# A minibinder against an Actinomycetota DNA methyltransferase

The target was a DNA methyltransferase from Actinomycetota.

Target sequence: MRDPSVRDERVLAVVSLVPPGNLVSYGDIAELLGECGFSCTARQVARALSEFGSSVPWWRVVQSGGTLAEQVLARARESLAAEGVVTDGRRVDLKGRRWHPDLDEVRAALAGSGLL

Starting binder sequence: MTEKEGYQISISALSDTEDALDELSAATKKESGDEEAVREIDAAINVLFNAQQALVFLYKASQ

In silico complex, binder last:
Amino acid sequence: MRDPSVRDERVLAVVSLVPPGNLVSYGDIAELLGECGFSCTARQVARALSEFGSSVPWWRVVQSGGTLAEQVLARARESLAAEGVVTDGRRVDLKGRRWHPDLDEVRAALAGSGLL
Amino acid sequence: MTEKEGYQISISALSDTEDALDELSAATKKESGDEEAVREIDAAINVLFNAQQALVFLYKASQ
């Protein structure tokens, strides 16, 4: 198995903060990291989660518009249902469940993991 | 070269290439503002990303 890069580890740390029942897009994670001073794209978030995301709540991270990727739909649906998040086909209510953290909270988590 | 090593080398190479092209896309936008060139670079990155996701899936299935 490849080792995660520092950028991958930052993505995992921020995703780990998303509370149960809340959702974010891949772009939301990238934007939070960018606001902390770390260049990141939605594509880089998706790469980190696909390769290394098994230990974090990856099912809370969705495509913009609230769509779940087809290849993970069944696993994501099960985990989301356990948190009270209803899926309609491939869609979830991203707008109604969007996580809006304080930036200081995100910075504190990154600092606590040695990722600043 | 083992099958596992082949996947790892390929996934790493795709990640490095996508990052380099992301940098090229950003520099192209900043230096020239050539939005058509930026779109073409971004389209190429997307093709590579999709291929990479397929490789990651196959690699994990082979574990």
């Amino acid at each position: 198995m490849r080792d995660p890069s520092v950028r991958d580890e930052r993505v995992l740390a921020v995703v780990s903060l998303v509370p149960p029942g809340n959702l974010v897009s891949y772009g939301d994670i990238a934007e939070l990291l960018g606001e902390c001073g770390f260049s990141c794209t939605a594509r880089q978030v998706a790469r980190a989660l696909s390769e290394f995301g098994s230990s974090v709540p990856w099912w809370r991270v969705v495509q913009s518009g609230g769509t779940l990727a087809e290849q993970v739909l069944a696993r994501a649906r099960e985990s989301l249902a356990a948190e009270g998040v209803v899926t309609d086909g491939r869609r979830v209510d991203l707008k109604g469940r969007r996580w809006h953290p304080d930036l200081d909270e995100v910075r504190a988590a990154l600092a606590g993991s040695g990722l600043l | 070269m083992t099958e596992k090593e082949g996947y790892q080398i390929s996934i790493s190479a795709l990640s490095d290439t996508e990052d380099a092209l992301d940098e090229l896309s950003a520099a192209t936008k900043k230096e020239s503002g050539d939005e058509e060139a930026v779109r073409e670079i971004d389209a190429a990155i997307n093709v590579l990303f999709n291929a990479q996701q397929a490789l990651v899936f196959l690699y994990k299935a082979s574990q």

All structures and outcomes here were computed predictions, not laboratory measurements.

## Around the target's Arg43 and Arg47

The I45V variant showed better predicted binding than the starting design and became the incumbent, the design to beat. On binder helix 2, the smaller valine rested against the target's Arg43 just as isoleucine had. Elsewhere, binder Ser15 gained a hydrogen bond to target Glu51, while binder Asp19 lost its bond to target Gln44. These shifts offered no clear reason for the gain.

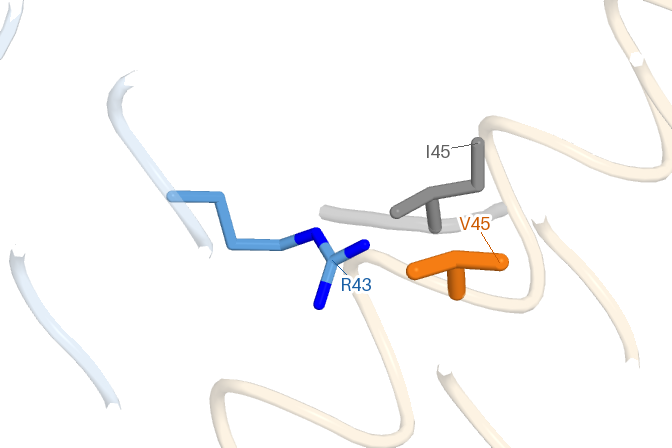
I45V beside the target's Arg43, with the old side chain in gray, the new one in orange and the target in blue. Throughout, dashed lines are the polar contacts of just the one model drawn; the text follows the consensus of the predictions, so the two can differ.

The binder bearing E18D+F49L+V56D was predicted to fall far short of the incumbent, and no reliable complex emerged. Binder Glu18 had formed salt bridges with the target's Arg43 and Arg47, Phe49 had lain against both, and Val56 had grazed target Ser50. A shorter acid, a missing ring or a new charge could each have been responsible.

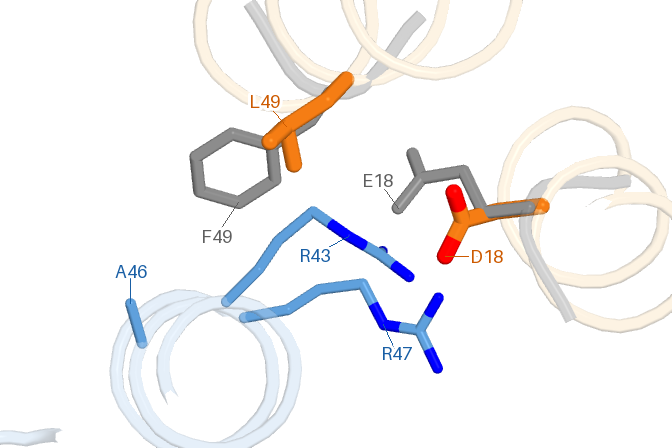
F49L and E18D, overlaid on the earlier pose, with target Arg43, Ala46 and Arg47.

D22E likely disfavored complex formation, by a wide predicted margin. On binder helix 1, the longer acid kept the salt bridge to target Arg43 but gave up the hydrogen bond to target Gln44. Binder Glu18 also lost its bridge to Arg43, and binder Lys60 its bond to the backbone of target Ser50. In this setting, the extra reach may have unsettled the polar network.

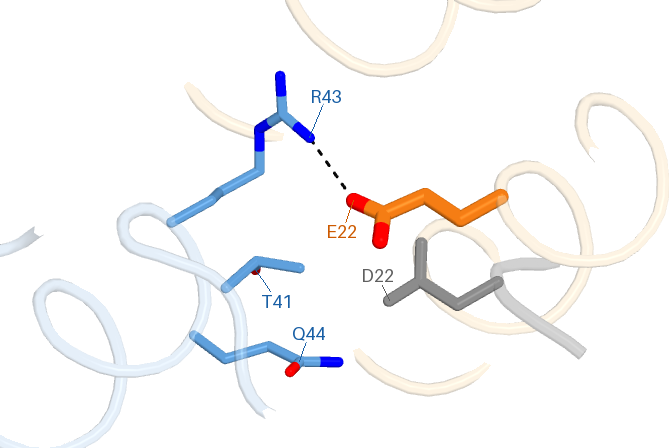
D22E with the target's Thr41, Arg43 and Gln44.

Seemingly, the E18K variant's modelled affinity was far lower than the incumbent's, and the binder could not be placed with confidence. Lysine put a positive charge where glutamate had paired with the target's Arg43 and Arg47, probably turning attraction into repulsion.

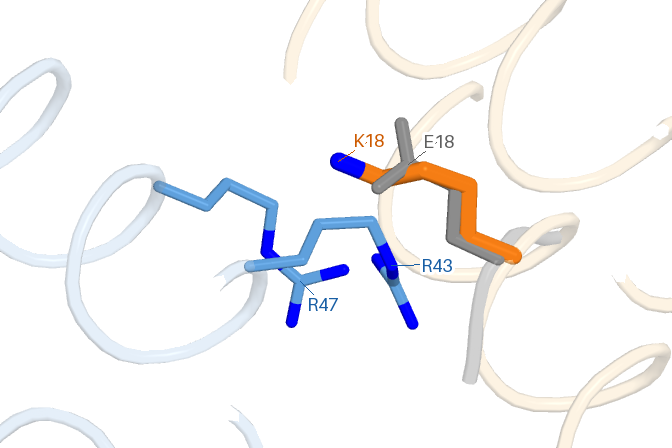
E18K, overlaid on the earlier pose, with target Arg43 and Arg47.

## The target's Ser50 and amino terminus

The Q53V variant showed much poorer predicted binding, with no dependable binding mode. Gln53, on binder helix 2, had made a hydrogen bond to target Ser50. Valine's side chain cannot make that bond and is also less suited to a helix, and either property may have mattered.

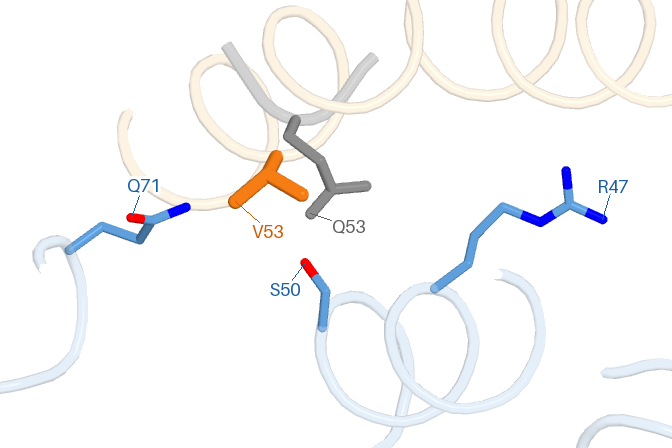
Q53V with the target's Arg47, Ser50 and Gln71.

The binder bearing Q8E performed about like the incumbent in the prediction, and the swap was not kept. The new glutamate on helix 1 still touched target Met1 and added a hydrogen bond to its backbone, as did binder Tyr59. Such gains seemed to be offset by losses, including those between binder Ser12 and target Arg2 and between binder Ser15 and target Arg47 and Glu51.

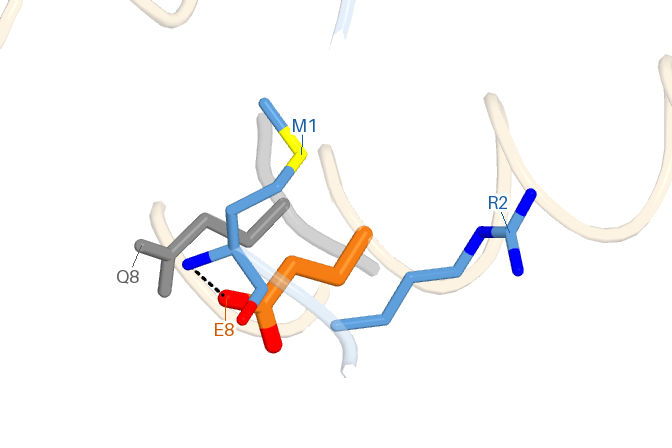
Q8E with the target's Met1 and Arg2.

## The polar face of binder helix 1

S12N+D22E+V45I likely favored complex formation, and its large predicted gain made it the incumbent. Binder Asn12 lay against target Arg2 as serine had, and the restored Ile45 stayed against target Arg43. Binder Glu22 bridged to that arginine and touched target Thr41, while the hydrogen bond to target Gln44 passed from position 22 to binder Asp19. Binder Asp42 also gained a salt bridge to Arg43.

D22E alone had done badly, so either its effect depended on its companions or they outweighed it. No single swap could be given the credit.

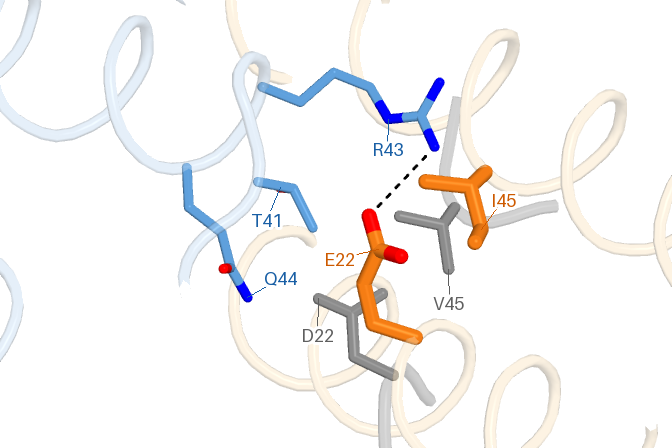
D22E and V45I with the target's Thr41, Arg43 and Gln44.

The D19E variant's computed affinity appeared far lower than the new incumbent's. Binder Asp19 had held salt bridges to the target's Arg7 and Arg47 and a hydrogen bond to its Gln44. Glutamate left them all, pairing instead with target Arg2 and coming near the like charge of target Asp8. The site apparently depended on the acid's length as well as its charge.

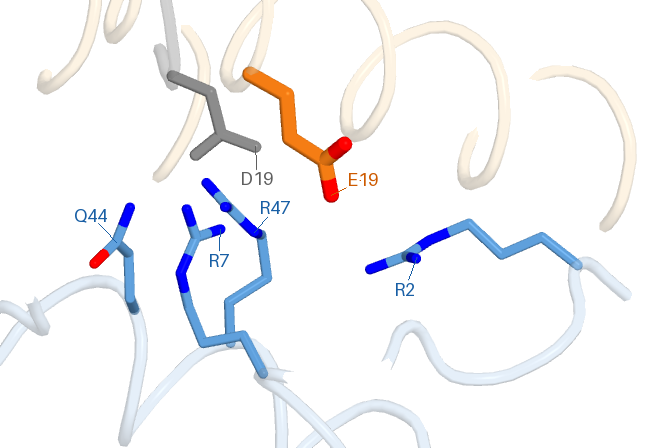
D19E with the target's Arg2, Arg7, Gln44 and Arg47.

## Binder helix 2 and its neighbors

The Q52K+V56S+F57T variant showed far poorer predicted binding and yielded no trustworthy complex. Binder Gln52 had leaned on target Arg47 and bonded to target Glu51, Val56 had covered target Ser50 and Glu51, and Phe57 had met the target's loop residues Gln71 and Val72. Adding positive charge near an arginine and removing nonpolar surface were both plausible causes.

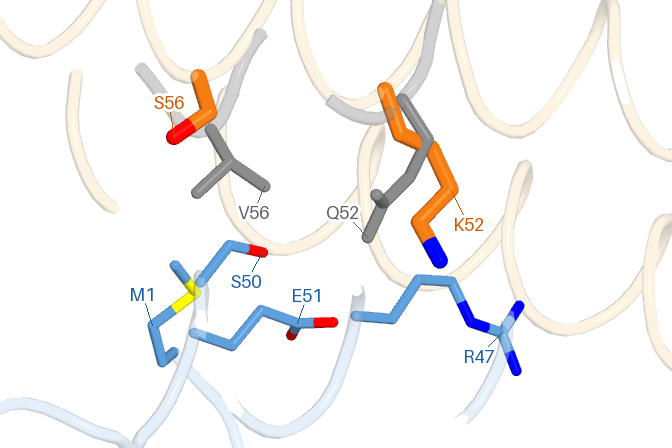
Q52K and V56S, overlaid on the earlier pose, with target Met1, Arg47, Ser50 and Glu51.

The binder bearing Y59V was predicted to underperform the incumbent severely. Binder Tyr59 had rested on target Met1, whereas valine made no lasting contact. Binder Gln52 and Lys60 also lost their hydrogen bonds to target Glu51, suggesting that the large ring had helped to seat this end of helix 2.

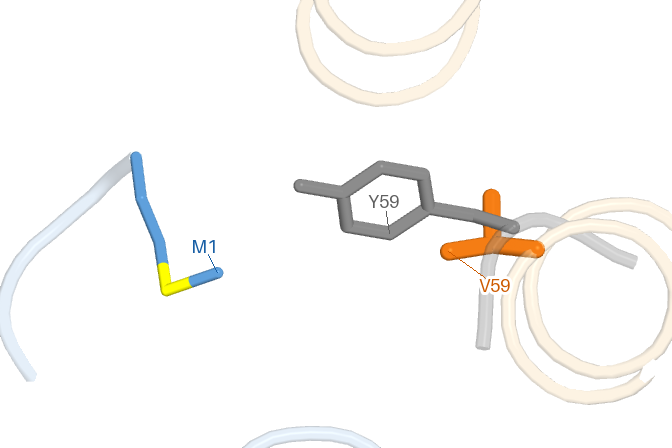
Y59V with the target's Met1.

Q8E+E18Q+D42E likely disfavored complex formation, as modelled against the incumbent. Binder Glu8 added a hydrogen bond to the backbone of target Met1, and Glu42 preserved the bridge to target Arg43. The neutral Gln18 still touched target Arg47 but could not form a salt bridge. That lost charge was a reasonable suspect, since Q8E alone had changed little in an earlier background, but D42E could not be excluded.

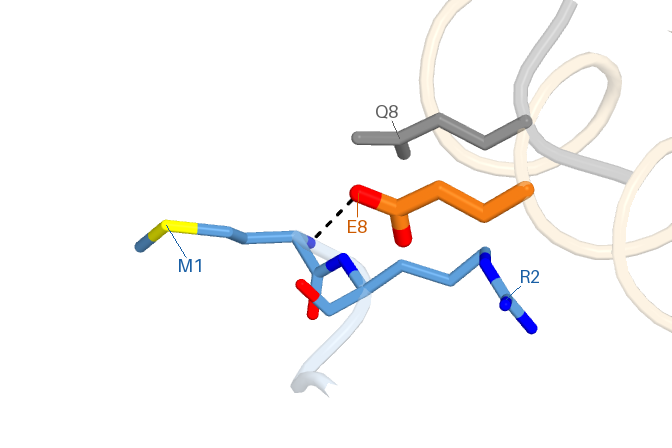
Q8E beside the target's Met1 and Arg2.

Seemingly, the V56Y variant's predicted affinity lay far below the incumbent's. Tyrosine kept valine's contacts with target Ser50 and Glu51 and even bonded to the Ser50 backbone. However, binder Ser15 and Glu18 lost some of their hold on target Arg47, and binder Gln52 lost its bond to Glu51. The bulky ring may have pushed neighboring parts of the interface out of register.

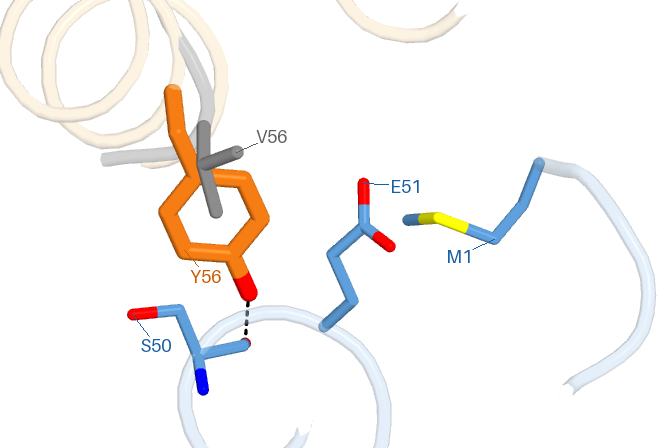
V56Y with the target's Met1, Ser50 and Glu51.

The I11F+Q52L+V56S variant showed much weaker computed binding, with no convincing placement on the target. Binder Ile11, on helix 1, had only brushed target Glu51, and phenylalanine added bulk there. Leu52 lacked the amide that had bonded to Glu51, and Ser56 offered less nonpolar surface to target Ser50 and Glu51. The effects could not be separated.

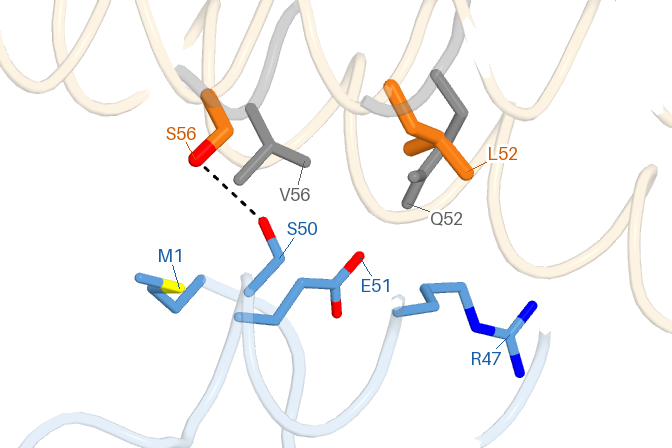
V56S and Q52L with the target's Met1, Arg47, Ser50 and Glu51.

The binder bearing I11M+I45D+V56S trailed the incumbent by a large predicted margin and also lacked a reliable complex. Besides altering the binder's marginal Ile11, it put polar groups where Ile45 had met target Arg43 and Val56 had met target Ser50 and Glu51. An acid near an arginine might seem attractive, but any such benefit did not rescue this combination.

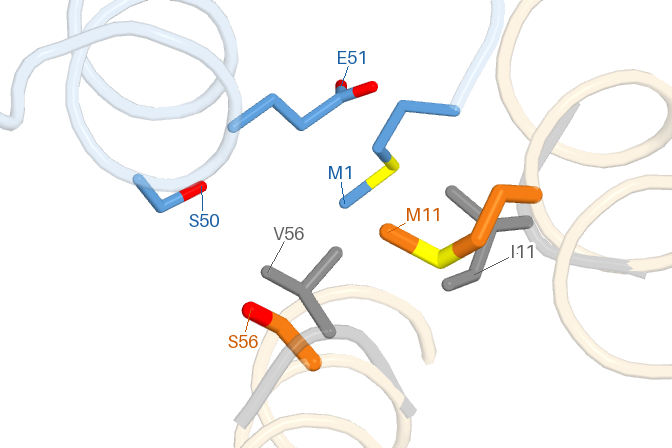
V56S and I11M, overlaid on the earlier pose, with target Met1, Ser50 and Glu51.

F49D likely disfavored complex formation strongly, and the prediction gave no credible binding mode. Binder Phe49 had spanned Arg43, Ala46 and Arg47 on a target helix. Arginine offers a hydrocarbon stem and a flat face as well as a charge, and this lone swap suggested that covering those surfaces was worth more here than adding an acid.

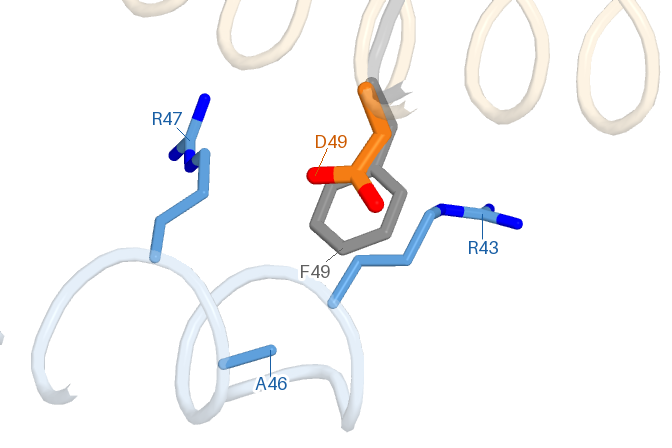
F49D, overlaid on the earlier pose, with target Arg43, Ala46 and Arg47.

## The rim and center of the interface

The S25K variant's modelled affinity seemed higher than the incumbent's, and it took over that role. Ser25, on binder helix 1, had made no persistent contact. Lysine brought a like charge close to target Arg43, and binder Glu22 stopped touching target Thr41, so the contacts did not explain the gain. Lysine's greater preference for helices was one possible reason.

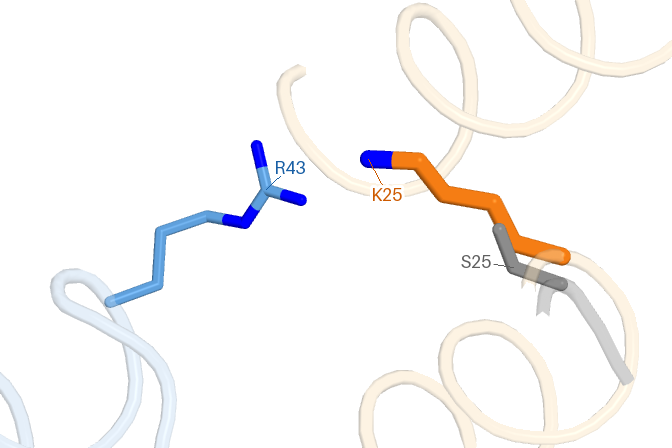
S25K with the target's Arg43.

The N12L variant showed poorer predicted binding. In the new incumbent, binder Asn12 had both touched target Arg2 and made hydrogen bonds to it, but leucine kept only the packing. Binder Asp16 also lost its salt bridge to Arg2, and binder Gln52 its bond to target Glu51. A polar side chain seemed better able to hold this loop arginine in place.

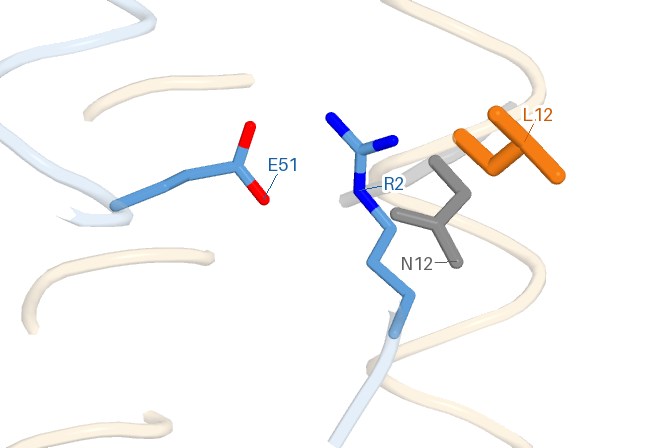
N12L with the target's Arg2 and Glu51.

The binder bearing E18A+F49Y+Q52G was predicted to do far worse than the incumbent, and its position on the target was unresolved. Alanine removed the acid that had paired with target Arg47, glycine removed the side chain that had spanned target Arg47 and Glu51, and tyrosine added a hydroxyl to the central ring. Glycine may also have loosened helix 2, though no swap could be singled out.

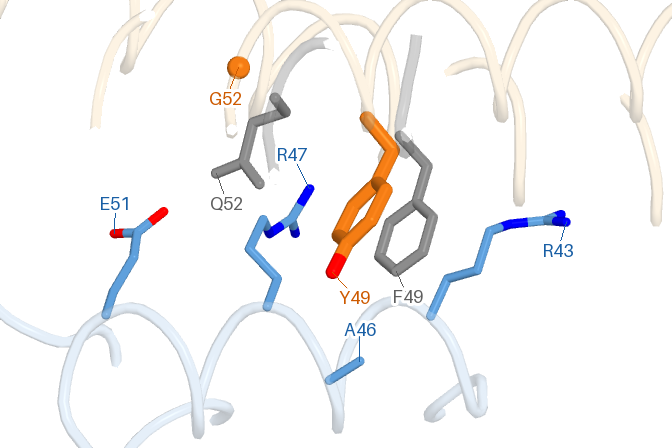
F49Y and Q52G with the target's Arg43, Ala46, Arg47 and Glu51.

I11M+D42I+F49L likely disfavored complex formation, with a large predicted loss and no dependable structure for the pair. Binder Ile11 had only skimmed target Glu51, but Asp42 had bridged to target Arg43, and Phe49 had covered target Arg43, Ala46 and Arg47. The result fitted the other replacements of Phe49, although the other swaps may have contributed.

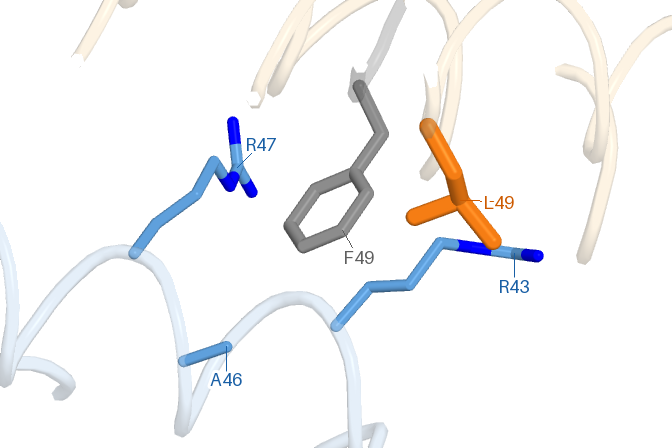
F49L, overlaid on the earlier pose, with target Arg43, Ala46 and Arg47.

## The whole interface

The best design overall carried S12N+D22E+S25K relative to the start, with position 45 back at isoleucine. It was predicted to bind far better than the starting design, through a confidently modelled interface.

Final binder sequence: MTEKEGYQISINALSDTEDALEELKAATKKESGDEEAVREIDAAINVLFNAQQALVFLYKASQ

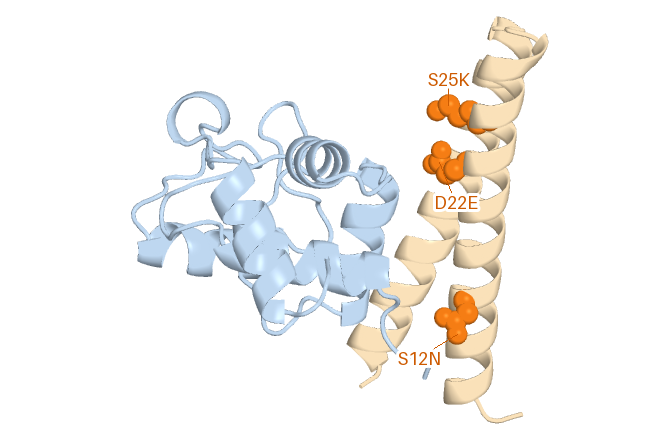
The whole final complex, with the target in pale blue, the binder in pale orange and the side chains that differ from the start as orange spheres.

The predictions favored a binder that met the target's arginines with well-placed acids: Asp16 for Arg2, Glu18 for Arg47, Asp19 for Arg7 and Arg47, and Glu22 and Asp42 for Arg43. Binder position 19 called for the shorter acid, whereas glutamate at 22 did well only alongside other swaps. Asparagine was preferred to leucine at 12, and lysine to serine at 25.

On binder helix 2, they favored Phe49 across the target's Arg43, Ala46 and Arg47, a branched nonpolar residue at 45, a compact valine at 56, and Gln53 to bond with target Ser50. Tyrosine was preferred to valine at 59, although its contact with target Met1 did not persist in the final model. Binder Gln52 and Phe57 also made contacts, but were altered only in combinations. The changes to avoid, by these predictions, were a positive charge at binder position 18, a longer acid at 19, an acid in place of the ring at 49, valine at 53 or 59, and a bulky ring at 56.